The starting design is a 115-residue nanobody modelled against a ParE-like toxin from a type II ParDE toxin-antitoxin system of Algoriphagus.

Target: MNFEIKEEARRDLLIAFSYYEDASADLGEKFFKAIEVAFAFITKSPESYQVKRGSYREFRIRKFPFLIVYSIDSDSIVVYSVFNTWKNPNKKP

Starting nanobody: EVQLVESGGGLVQTGDSLRLSCAASGSTDSIDISAWFRQAPGKQRELVARVFDNGSTQYADFAKVRFTISRDTAKQTVYLQMSSLRPEDTAVYYCAVHQDYDDYWGQGTQVTVSS

All structures and outcomes described here are model predictions, unverified by experiment. Numbering is sequential along each chain and follows no antibody scheme.

The nanobody's CDR2 lies against the target's helical residues Tyr19, Tyr20, Ala23 and Leu27. CDR3 follows the target from Arg60 to Pro65, while Asp32 of CDR1 pairs with target Lys63. Side chains from CDR1, CDR3 and the framework surround target Trp86. Each variant is compared with the baseline, the best design up to that point.

## Variant 1: Y101F

Y101F leaves the prediction essentially unchanged. In CDR3, phenylalanine rests against target Arg60, Ile61 and Arg62 as tyrosine does, although the backbone hydrogen bond to Arg60 disappears. The hydroxyl seems dispensable, and the baseline stands.

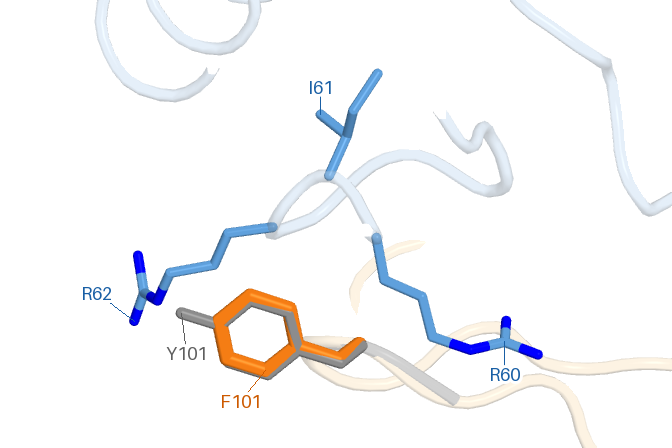
Y101F beside target Arg60, Ile61 and Arg62, with the old side chain gray, the new one orange and target residues blue. Here and below, any dashes link polar atoms that lie close in one sampled model; a bond that most other predictions lack is treated as absent in the text.

## Variant 2: S56L

S56L brings a predicted loss. Ser56 in CDR2 only grazes target Ala23, Ser24 and Leu27, and with leucine the model cannot place the nanobody reliably. There may be too little room beside the helix.

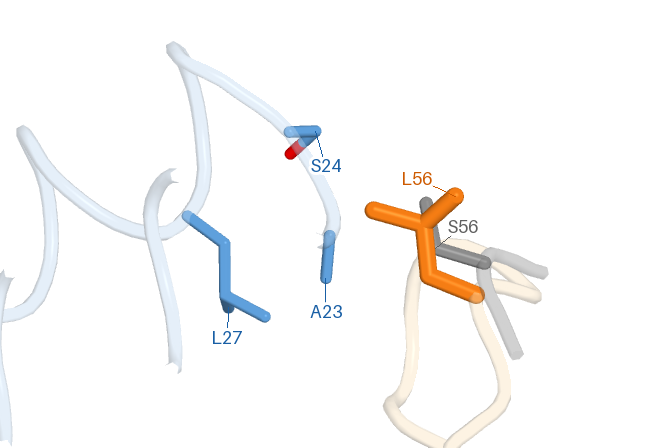
S56L with target Ala23, Ser24 and Leu27.

## Variant 3: F52Y and N54D

Together, F52Y and N54D produce a predicted loss. In CDR2, Phe52 lies against target Tyr20, Ala23 and Leu27, and Asn54 brushes Ser24, Asp26 and Leu27. The variant's placement is uncertain. An added hydroxyl could crowd the helix, or the new carboxylate could repel Asp26, but the effects cannot be separated.

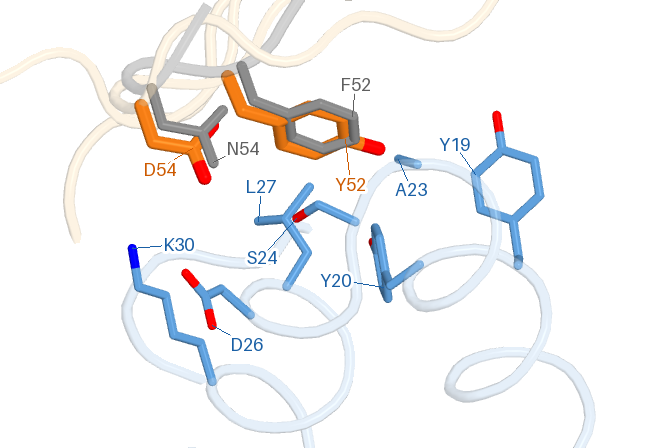
F52Y and N54D with target Tyr19, Tyr20, Ala23, Ser24, Asp26, Leu27 and Lys30.

## Variant 4: D103V

A large predicted loss follows D103V. Asp103 in CDR3 hydrogen-bonds to target Thr85 and Trp86 and lies against the tryptophan. Valine's side chain cannot form such bonds, which may explain why no dependable complex emerges.

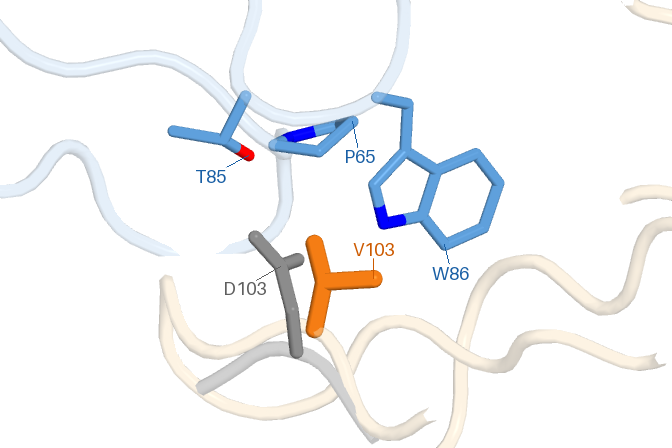
D103V laid onto the baseline pose, with target Pro65, Thr85 and Trp86.

## Variant 5: S56G

S56G also gives a predicted loss. Glycine gives up serine's light touch on the helix. Binder Arg50 and Asn54 gain hydrogen bonds to target Tyr19 and Asp26, respectively, while binder Trp105 leaves target Trp86. With leucine also unfavorable, position 56 may need a small side chain.

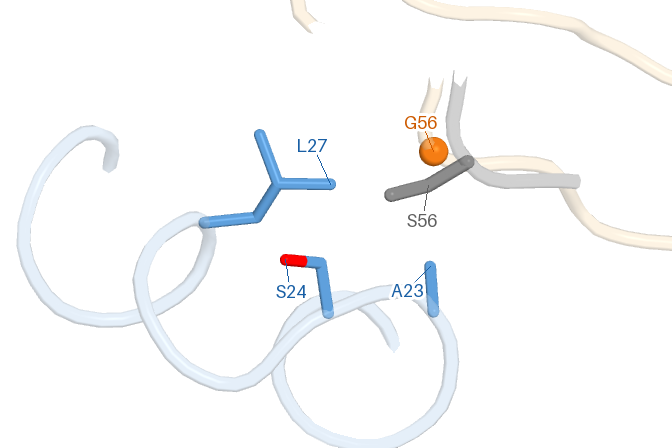
S56G with target Ala23, Ser24 and Leu27.

## Variant 6: A96F

With A96F, the predicted loss is large. Ala96, at the base of CDR3, sits against target Trp86. A phenyl ring probably takes space that the tryptophan needs, and the model finds no convincing arrangement.

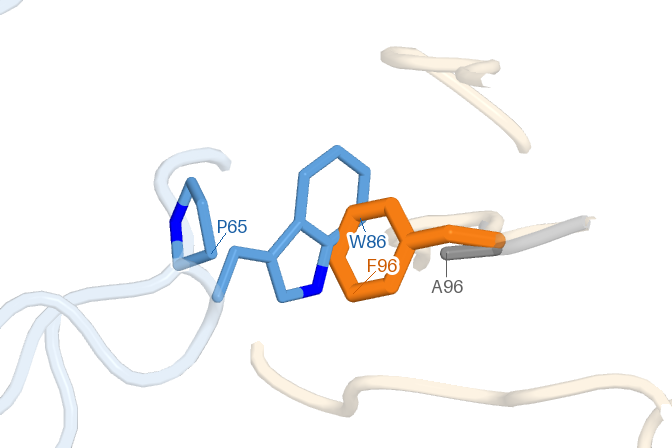
A96F laid onto the baseline pose, with target Pro65 and Trp86.

## Variant 7: D103W

D103W causes a large predicted loss. The indole replaces the carboxylate that bonds to target Thr85 and Trp86, and the docking becomes unreliable. Since valine fares similarly, the missing hydrogen-bond acceptor is a likelier common cause than bulk alone.

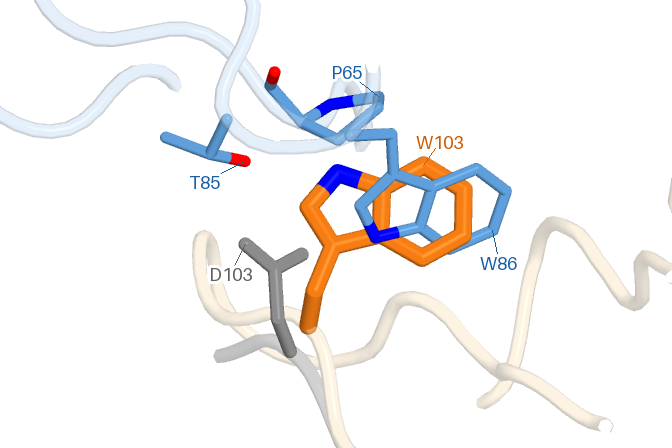
D103W laid onto the baseline pose, with target Pro65, Thr85 and Trp86.

## Variant 8: F52H and S56A

F52H with S56A yields a predicted gain. His52 keeps phenylalanine's contacts with target Tyr20 and Leu27 but releases Ala23, while Ala56 lightly touches Ala23 and Leu27. Binder Arg50 gains hydrogen bonds to target Tyr19 and Tyr20 and reaches Trp86. Meanwhile, binder Ala96 and Trp105 lose touch with Trp86, and Asp103 loses its bond to Thr85.

A smaller ring and a compact methyl group may seat CDR2 better, though neither edit can be credited alone. Both enter the baseline.

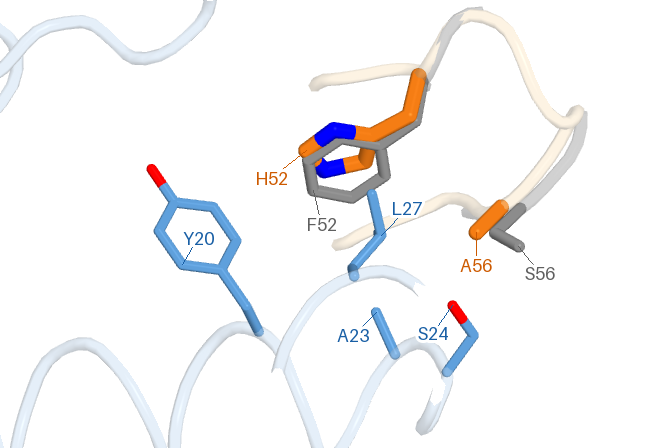
F52H and S56A with target Tyr20, Ala23, Ser24 and Leu27.

## Variant 9: S30G and S34M

The pair S30G and S34M makes no appreciable predicted difference. Neither CDR1 position holds a lasting target contact before or after. Changes elsewhere may cancel: among them, binder Asn54 bonds to target Asp26, while binder Asp102 loses a salt bridge to target Arg60. Neither edit is kept.

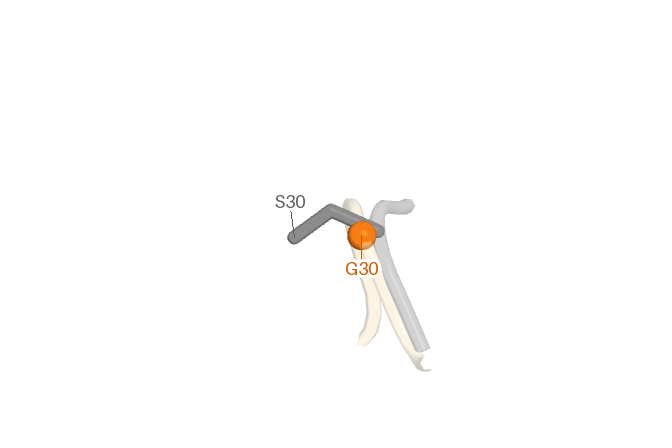
S30G, with no target residue near enough to be drawn.

## Variant 10: R50D

R50D is predicted to be neutral. At this CDR2 position, aspartate keeps the hydrogen bond to target Tyr19 but gives up arginine's bond to Tyr20 and its packing with Tyr19 and Trp86. Binder Ala96 and Trp105 return to Trp86, and Asp103 to Thr85, perhaps compensating. A positive charge appears unnecessary, though the baseline retains Arg50.

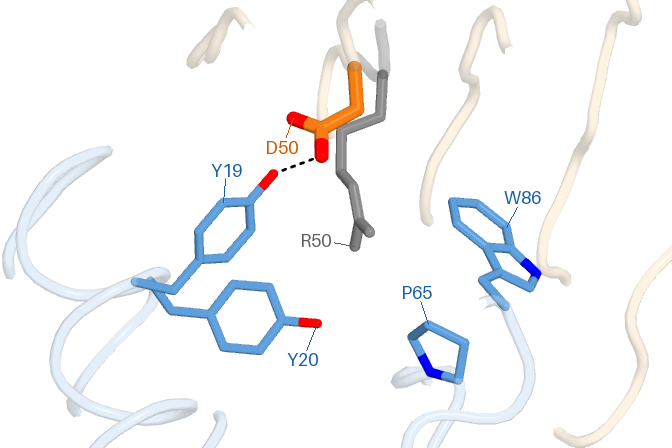
R50D with target Tyr19, Tyr20, Pro65 and Trp86.

## Variant 11: D32I

D32I leads to a large predicted loss. Asp32 in CDR1 lies against target Lys63 and forms a salt bridge with it. Isoleucine offers that charged group only hydrocarbon, a plausible reason why the complex is no longer modelled with confidence.

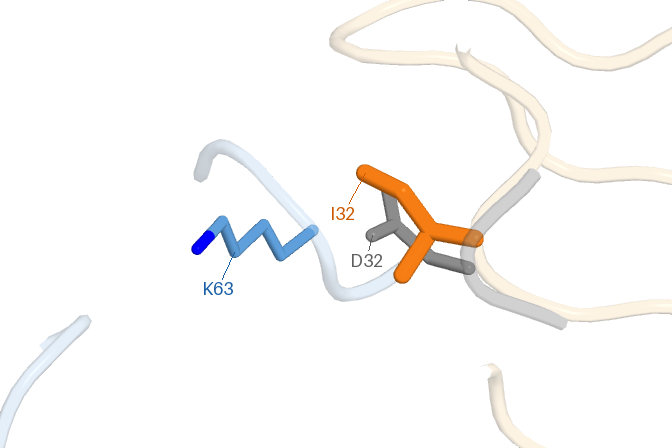
D32I with target Lys63.

## Variant 12: Q99K

Neither gain nor loss is predicted for Q99K, and it is set aside. Neither side chain at this CDR3 position steadily engages the target. The salt bridge between binder Asp32 and target Lys63 lapses, suggesting that the cost of D32I involves more than that ion pair.

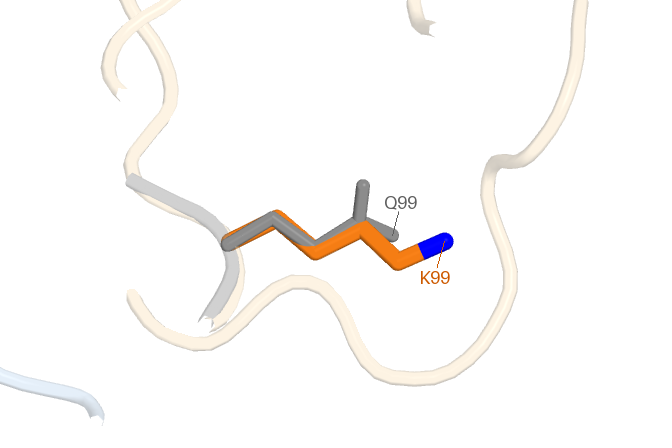
Q99K, with no target residue within drawing range.

## Variant 13: D100Q

The prediction holds level with D100Q. In CDR3, glutamine replaces aspartate's salt bridge to target Arg62 with a hydrogen bond, and the main-chain bond to Lys63 persists. A neutral polar partner seems sufficient, but Asp100 stays in the baseline.

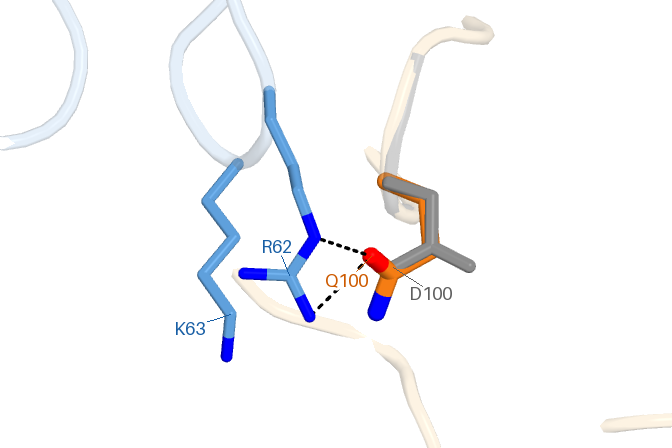
D100Q with target Arg62 and Lys63.

## Variant 14: H52I

H52I incurs a large predicted loss. Histidine lies against target Tyr20 and Leu27, whereas isoleucine leaves the nanobody without a well-defined position. Phenylalanine is also accommodated here, so a flat ring may fit the helix better than a branched chain.

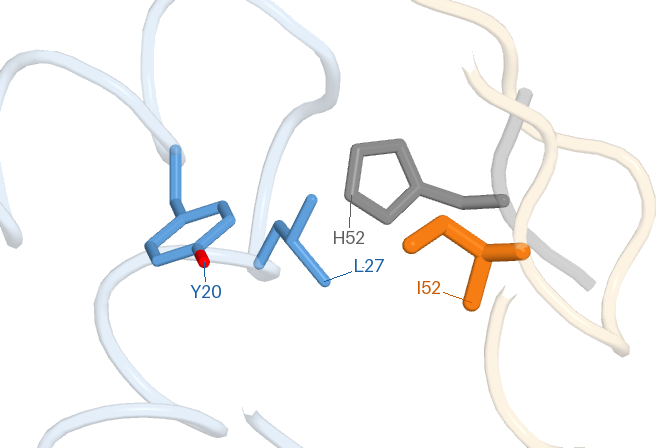
H52I with target Tyr20 and Leu27.

## Variant 15: Y101L

Y101L delivers a predicted gain and joins the baseline. Leucine preserves the backbone hydrogen bond to target Arg60 and the packing with Arg60 and Arg62, but drops Ile61. It may suit the arginines' hydrocarbon stems better than either aromatic ring, although the contacts alone do not explain the gain.

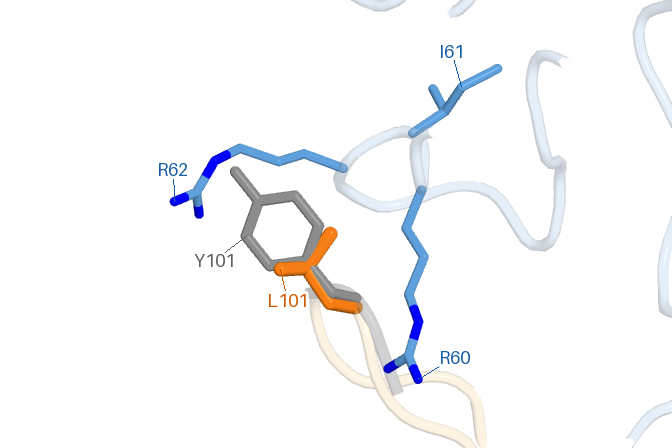
Y101L with target Arg60, Ile61 and Arg62.

## Variant 16: H52L and H98G

Combining H52L and H98G results in a large predicted loss, with no trustworthy docking. Leucine removes the ring facing target Tyr20 and Leu27. Glycine removes the CDR3 side chain that touches target Lys63, Phe64, Pro65 and Trp86, at a position that also bonds to the Phe64 backbone. Either edit could be responsible.

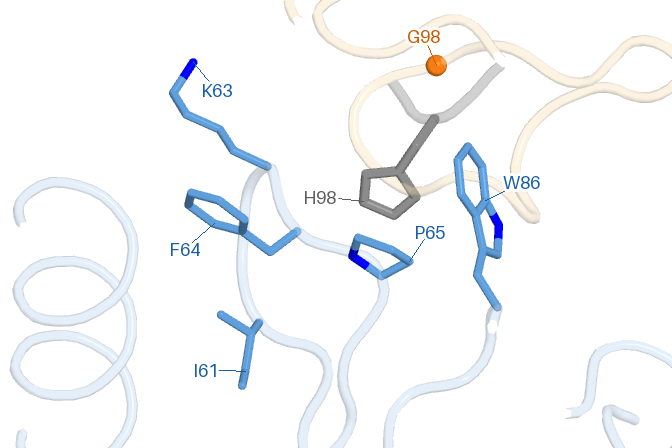
H98G laid onto the baseline pose, with target Ile61, Lys63, Phe64, Pro65 and Trp86.

## Variant 17: R50Q

For R50Q the outcome is a predicted gain, and the edit is kept. Glutamine retains the hydrogen bond to target Tyr19, losing arginine's packing there and its bond to Tyr20. In the framework, Gln44 gains a bond to target Asn90, while Phe37 and Arg45 leave target Pro89. Aspartate also bonds to Tyr19, without a gain, so glutamine's length or neutrality may matter.

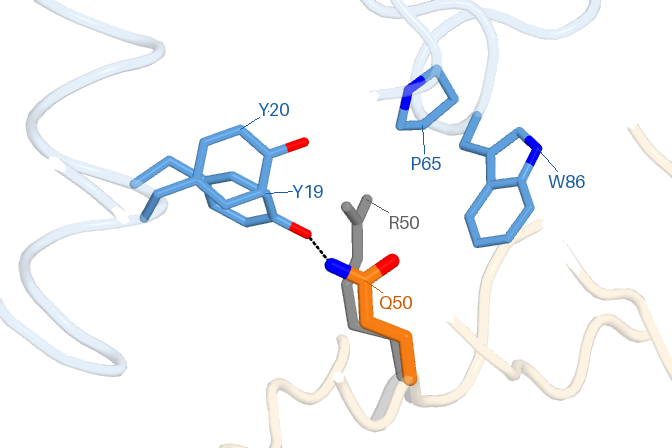
R50Q with target Tyr19, Tyr20, Pro65 and Trp86.

## The final design and the target's preferences

The best design carries R50Q, F52H, S56A and Y101L. It represents a large predicted gain over the start, with a confidently modelled interface.

Final nanobody: EVQLVESGGGLVQTGDSLRLSCAASGSTDSIDISAWFRQAPGKQRELVAQVHDNGATQYADFAKVRFTISRDTAKQTVYLQMSSLRPEDTAVYYCAVHQDLDDYWGQGTQVTVSS

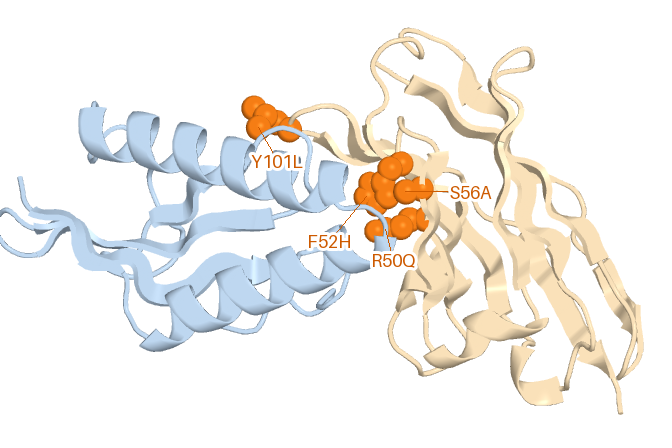
The final complex, with the target pale blue, the binder pale orange and side chains that differ from the start as orange spheres.

Against the target's helix, the predictions favor neutral, polar Gln50 bonding to Tyr19, a compact ring at binder position 52 facing Tyr20 and Leu27, and a small side chain at 56 beside Ala23. His52 and Ala56 are supported only as a pair. Binder Gln58 also holds Tyr19, though it is never varied.

Along the target's basic stretch, they favor Asp32 beside Lys63, a polar residue at 100 for Arg62, and Leu101 against Arg60 and Arg62. Around target Trp86, they favor keeping small Ala96 and hydrogen-bonding Asp103. His98 bridges these two regions and is probably worth preserving, although it is not tested alone.

The changes to avoid are hydrophobic replacements of Asp32 or Asp103, bulk at 96, branched aliphatic chains at 52, and leucine or glycine at 56. Edits at 30, 34 and 99, which lack steady target contact, offer no predicted benefit.